Designing a minibinder against a Marinobacter nucleotidyltransferase domain-containing protein

The surface covered by this binder lay mainly along one helix of the target, a nucleotidyltransferase domain-containing protein from Marinobacter, and extended onto a nearby strand and loops. It offered aliphatic and aromatic side chains flanked by charged ones. All structures and outcomes described here are model predictions, not experimental results.

Target sequence: MNFGHIIKKMKTEIESCLSGKSNLLAVYGFGSFFRGSNSYSDIDLLVVCRDNSDDALELYYHVLRNLHFKEISTDVPIDITFLSLSEFESQPLRDMAELVPLWRHQ

Starting binder sequence: SKEEEKAVEAAEDVVEDVIKNNPVNILDDEAVKELFEKIEKKAEEEKDKYDDPELFERFLEMIEYLKGKLLKFIDFKRRQ

Modelled complex:
């Protein structure tokens, strides 16, 4: 499975998993895989949610359970970072400077 | 195995059901404690569904793994 096919499958699974979750705002790819490197050891995803409200735990669990990409044939682990919007906006994300948008709410 | 996969999925279902039915402010220590107690109670209620004790053990291992993930998330958010 090549890079473009993996990205397309990721976007499809993310949309299927996360559409209708009003407290989820965006998913980005970052790190060496999304920079097009041939030498990546994992695939890095960033999930941004609106806030840490009463549904934050349910949202985290939903992502943990359903966004594991079992149907994508990769030999590397997929790492998911989960931030609220305020956490996302308040920190310099040099390791995430080249964020690739994979999904946005509505 | 398929039986082990079903035990894992059952554990995931138990945790999901408890979380969905018990919205909690993760900064409220007592509410979080009560949530985890409900997970443990619901998990023990599943014992009679397993003739093979190794499958129930696998189910409980998954329950403990998921509880650990939830605790790490809660601890991370409390430090924010």

The 80-residue binder laid helix 1 against target residues L57, E58, Y61 and R65. Its helix 3 ran across target residues A56, L57, Y60, Y61, L64 and F82 and reached N52 and E87. Each mutant below was made from the baseline, meaning the best design up to that point, and compared with it. All substitutions were in the binder.

Mutant 1. The F76R variant, modelled in complex with the target, was seemingly no different as a binder. F76, on helix 3, had only grazed target F82 and L83, and arginine similarly brushed T81 and L83. Such a peripheral position apparently had room for either a ring or a charge. The baseline stood.

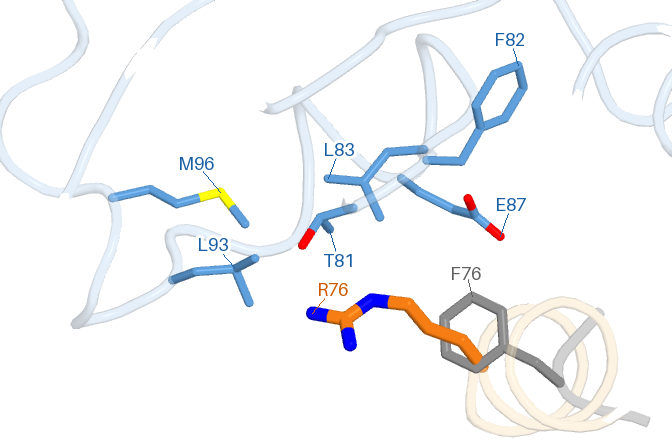
F76R near target T81, F82 and L83, with the old side chain in gray, the new one in orange and target residues in blue. The close-ups each come from a single predicted structure, whose polar contacts are dashed; a bond that most other predictions lack is treated as absent in the text.

Mutant 2. The predicted binding outcome for E12V+L70S was a large loss against the baseline, and the pair was dropped. E12, on helix 1, had made a backbone hydrogen bond to target Y61 and a salt bridge with R65. L70, on helix 3, had rested against target L57, Y60 and Y61. The mutant could not be placed reliably. Small, polar serine may have left a hole among those side chains, but neither substitution was tested alone.

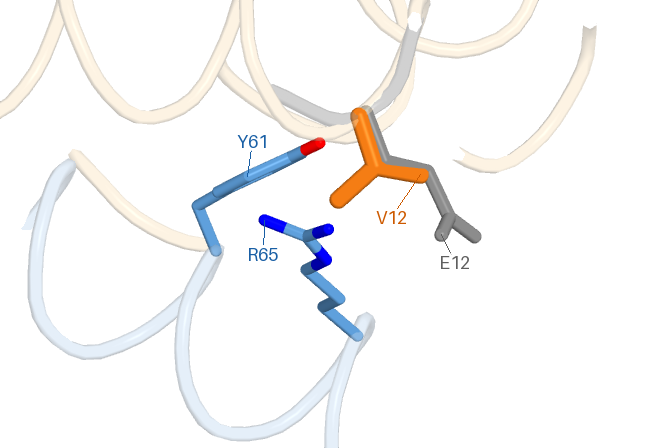
E12V beside target Y61 and R65, overlaid on the baseline pose.

Mutant 3. E16A+F76M was predicted to be neutral for binding and was not kept. On helix 1, alanine retained E16's contact with target Y61 but gave up its salt bridge with R65, while M76 found no consistent partner. The bridge was probably expendable because binder E12 and D13 also paired with that arginine.

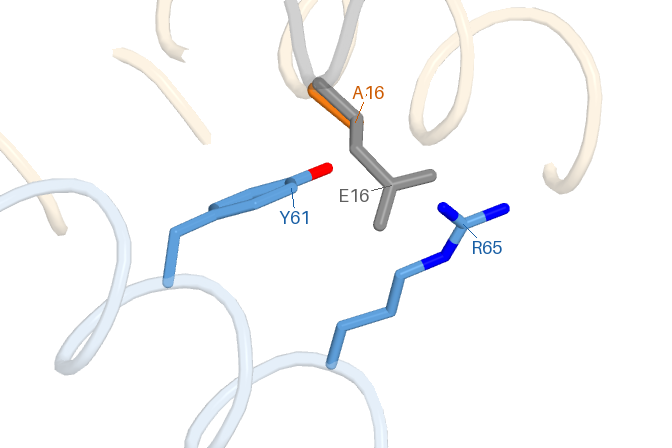
E16A next to target Y61 and R65.

Mutant 4. With I74F, the binder was expected to hold the target much more loosely than the baseline did. I74, on helix 3, had packed against target L57, whereas phenylalanine yielded no trustworthy pose. A rigid ring may have been too bulky for the space, hydrophobic though it was. Isoleucine stayed.

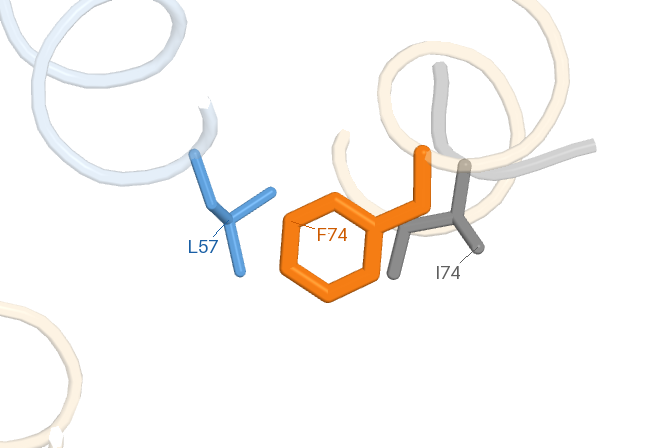
I74F beside target L57, overlaid on the baseline pose.

Mutant 5. Modelled with the target, the F73L variant appeared to be a far weaker binder and was discarded. F73, on helix 3, had touched four target residues: A56, L57, Y60 and F82. With leucine, the binder's placement became uncertain, suggesting that a smaller aliphatic group could not replace the broad aromatic face.

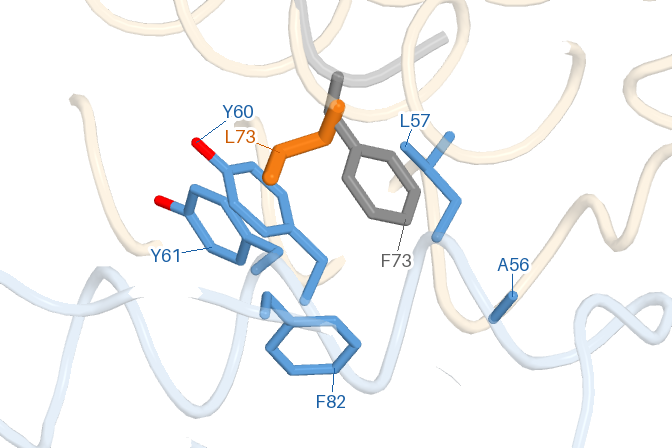
F73L among target A56, L57, Y60 and F82, overlaid on the baseline pose.

Mutant 6. For L27Y+R78Q, the predicted outcome was a gain, and this mutant became the baseline. Loop residue L27 had made no lasting target contact, while tyrosine just reached target N52. Position 78, on helix 3, had no regular partner before or after. Binder Q80 also traded packing against target E87 for a hydrogen bond to Q91. These small shifts did not clearly explain the gain, and neither substitution could be credited alone.

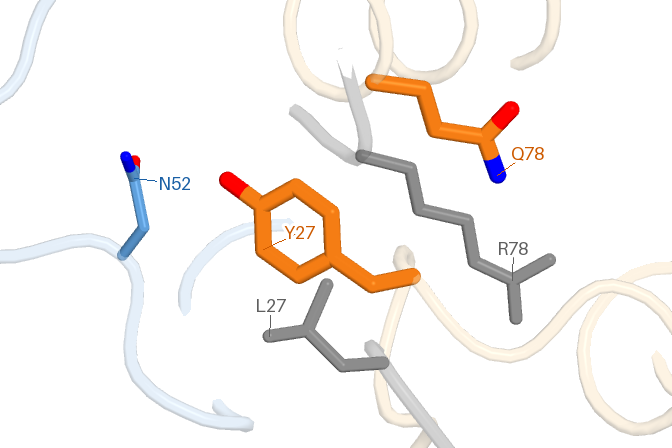
L27Y and R78Q, shown with target N52.

Mutant 7. E12Q was computed to be neutral for binding, so the baseline remained. Glutamine preserved the backbone hydrogen bond to target Y61 and the packing against R65, losing only the salt bridge. The charge thus seemed dispensable when a similarly shaped side chain took its place.

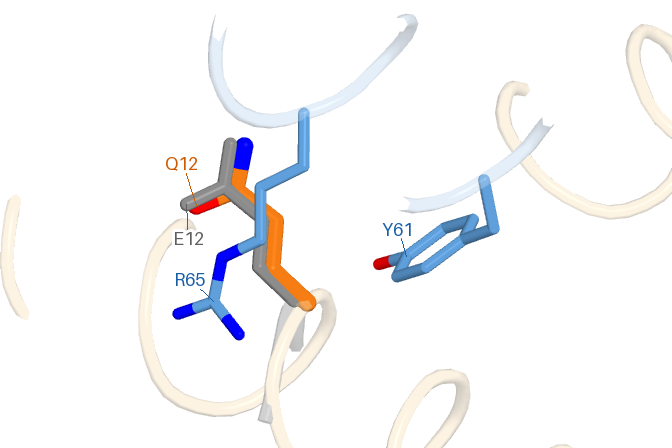
E12Q alongside target Y61 and R65.

Mutant 8. E12R+Y27H gave a much looser predicted binder than the baseline and was set aside. The binder adopted another pose, in which R12 left target Y61 and R65 and hydrogen-bonded to the backbone of N52. H27 lost the tyrosine's light touch on N52. Repulsion between binder R12 and target R65 was a plausible cause, although the histidine may have contributed.

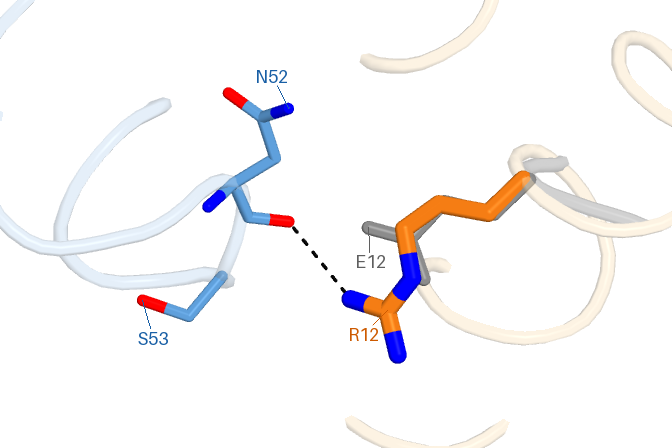
E12R near target N52 and S53, with the old binder overlaid on the new pose.

Mutant 9. The modelled Q80N variant seemed to bind about as well as the baseline, which stood. At the binder's C-terminus, the shorter amide lost the hydrogen bond to target Q91 and only skimmed E87. Binder L70 also lost contact with target L57. Neither interaction appeared essential.

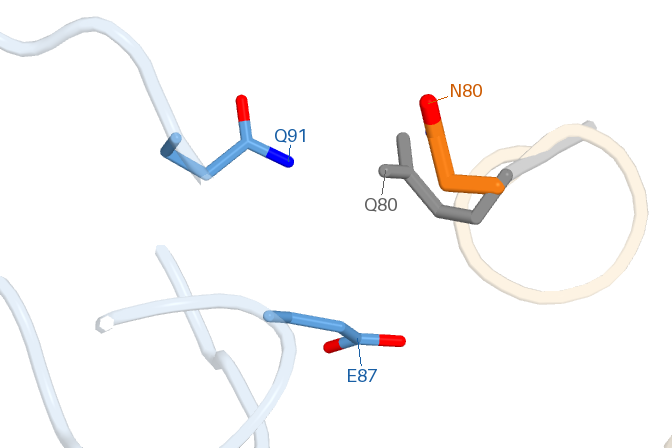
Q80N with target E87 and Q91.

Mutant 10. The predicted outcome for L35I was a wash, and it was not adopted. L35, on helix 2, had made marginal contact with target L57. Isoleucine lost it, while binder V24 came to rest against L57. There was probably little to lose from so faint a contact.

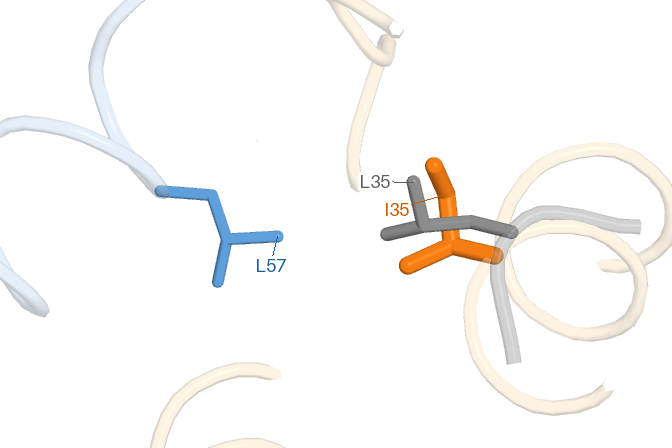
L35I near target L57.

Mutant 11. L35Q was likewise predicted to be neutral, leaving the baseline unchanged. Glutamine grazed target L57 just as leucine had. The tolerance of a polar amide suggested that leucine had been contributing little hydrophobic packing across the interface.

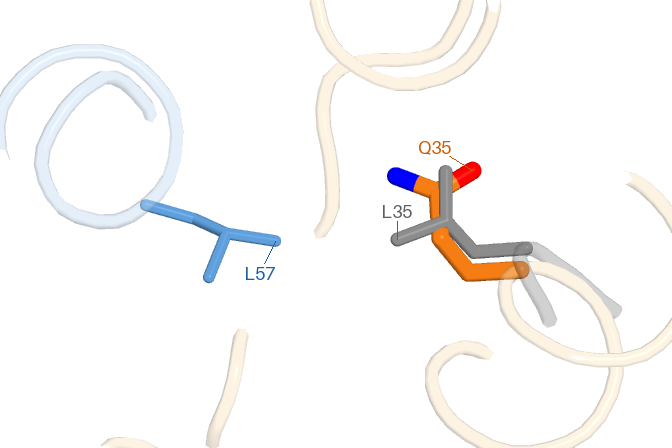
L35Q near target L57.

Mutant 12. With E12Y+K77L, the binder was expected to be far looser than the baseline, and it was dropped. Y12 kept the backbone hydrogen bond and packed against target Y61 and R65, while binder E9 supplied a new salt bridge to R65. On helix 3, K77 had hydrogen-bonded to target N52 and the F82 backbone and formed a salt bridge with E87. Leucine, lacking the amino group, did none of this. Losing that network was the likelier cause, though the pairing left it unproven.

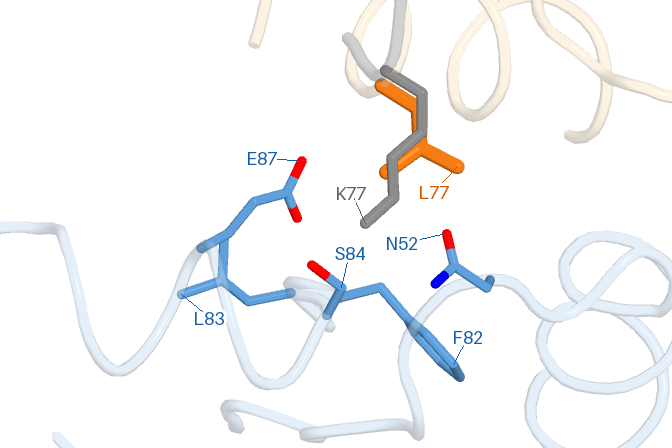
K77L with target N52, F82 and E87.

Mutant 13. The L35F variant, modelled in complex, was seemingly a stronger binder and became the baseline. Phenylalanine packed against target L57, which leucine had scarcely reached. Binder I19, L70 and I74 lost their contacts with L57, and Q80 regained its packing against target E87. The larger ring probably spanned a gap from helix 2 that leucine, isoleucine and glutamine could not fill.

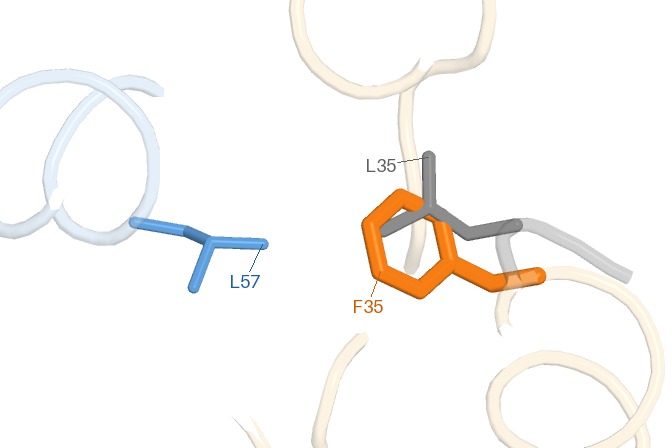
L35F beside target L57.

Mutant 14. For I19K, the predicted outcome against the baseline was a large loss. I19, on helix 1, had lain against target E58 and Y61. Lysine made no stable contact, and the binder shifted to a different pose. Despite the nearby glutamate, a long, charged side chain seemed ill suited to this snug spot. Isoleucine was retained.

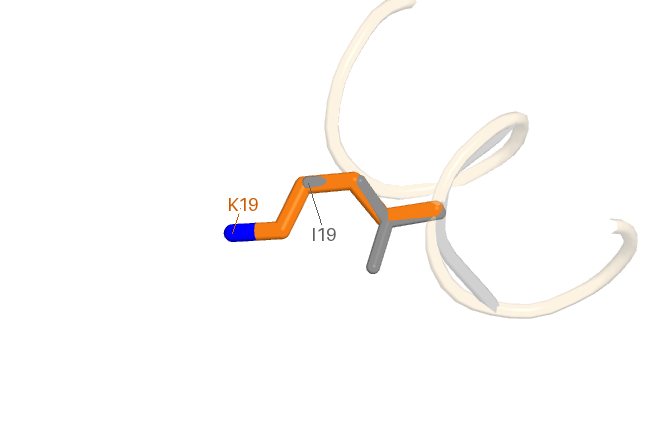
I19K, with the old binder overlaid on the new pose and no target residue close enough to draw.

Mutant 15. D13E+K77F was predicted to be strongly unfavorable for binding and was rejected. D13, on helix 1, had formed a salt bridge with target R65, and K77 had linked target N52, F82 and E87. No dependable pose emerged. Since glutamate preserved the charge, suspicion fell on the second hydrophobic replacement of K77, though again it was not isolated.

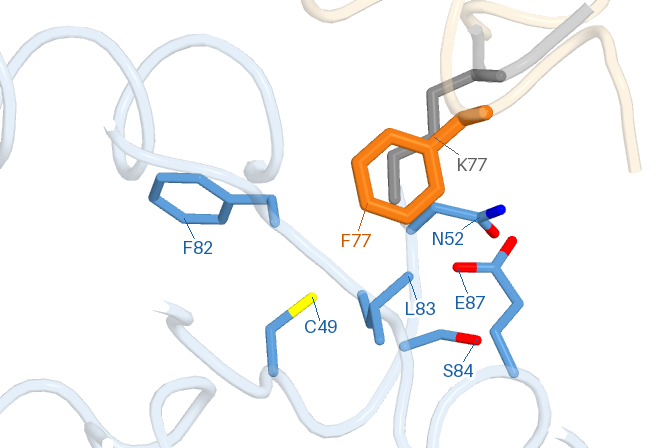
K77F among target N52, F82 and E87, overlaid on the baseline pose.

Mutant 16. I26V gave a binder expected to be about as tight as the baseline, which stayed. Loop residue I26 had only brushed target L57, and the shorter valine fell out of regular contact. That touch apparently mattered little.

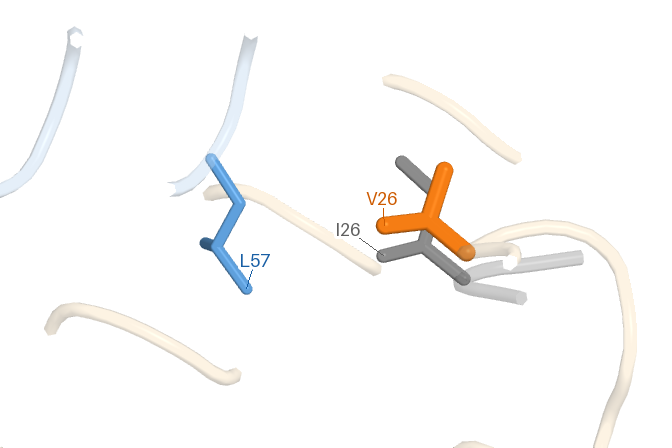
I26V near target L57.

Mutant 17. The D13S+I19A variant seemed no different as a binder in the model and was not carried forward. S13 replaced the salt bridge to target R65 with a hydrogen bond. A19 still touched target E58, but both it and binder L66 lost Y61. New contacts may have compensated: binder V24 packed against target L57 and made a backbone hydrogen bond with D54, while Y27 hydrogen-bonded to target N52. Shrinking position 19 thus appeared easier to absorb than placing lysine there.

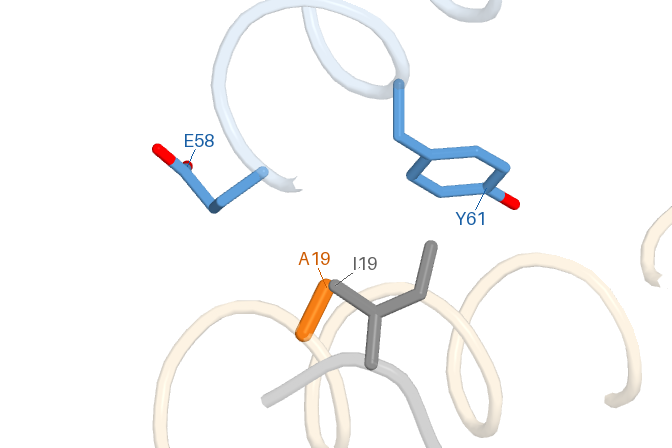
I19A beside target E58 and Y61.

Mutant 18. The predicted outcome for F73D was a large loss, so the baseline held. The ring's contacts with target A56, L57, Y60 and F82 gave way to a complex that could not be modelled with confidence. Aspartate presumably both underfilled the site and brought a charge into nonpolar surroundings.

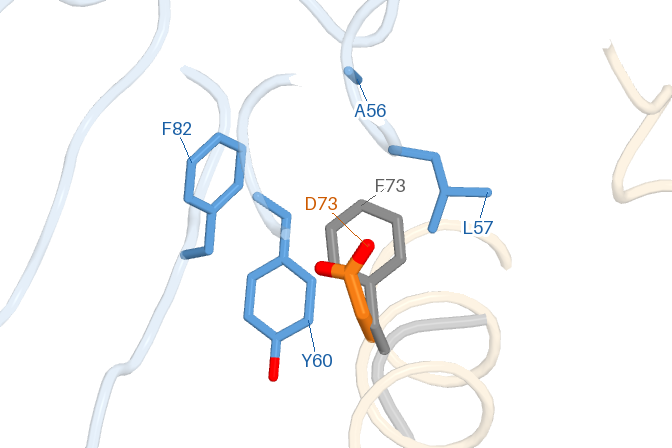
F73D among target A56, L57, Y60 and F82, overlaid on the baseline pose.

The best design was mutant 13, carrying L27Y+L35F+R78Q. It was predicted to bind far better than the starting design, with a confidently modelled interface.

Final binder sequence: SKEEEKAVEAAEDVVEDVIKNNPVNIYDDEAVKEFFEKIEKKAEEEKDKYDDPELFERFLEMIEYLKGKLLKFIDFKQRQ

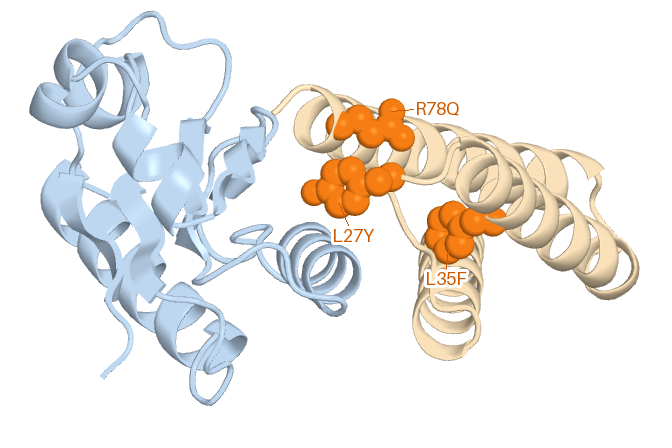
The final complex, with the target in pale blue, the binder in pale orange and side chains that differ from the start as orange spheres.

Overall, the predictions favored a well-fitted hydrophobic center. Binder F73 covered target A56, L57, Y60 and F82, and neither leucine nor aspartate could replace it. Phenylalanine at binder position 35 reached target L57, whereas the same ring at 74 was much worse than isoleucine. Binder V15, I19, L66 and L70 supplied aliphatic contacts around target Y60 and Y61. Position 19 accepted alanine alongside D13S, but not lysine.

At the edges, the predictions favored keeping binder K77 for target N52, the F82 backbone and E87, and retaining Y27 with Q78, although this evidence came from paired substitutions. Target R65 was well served by binder E12, D13 and E16, with no single salt bridge appearing essential. Binder positions 26, 76 and 80 tolerated the changes tried. The changes to avoid were shrinking F73, adding a ring at 74 or lysine at 19 and, less certainly, serine at 70, arginine at 12 or a hydrophobic residue at 77.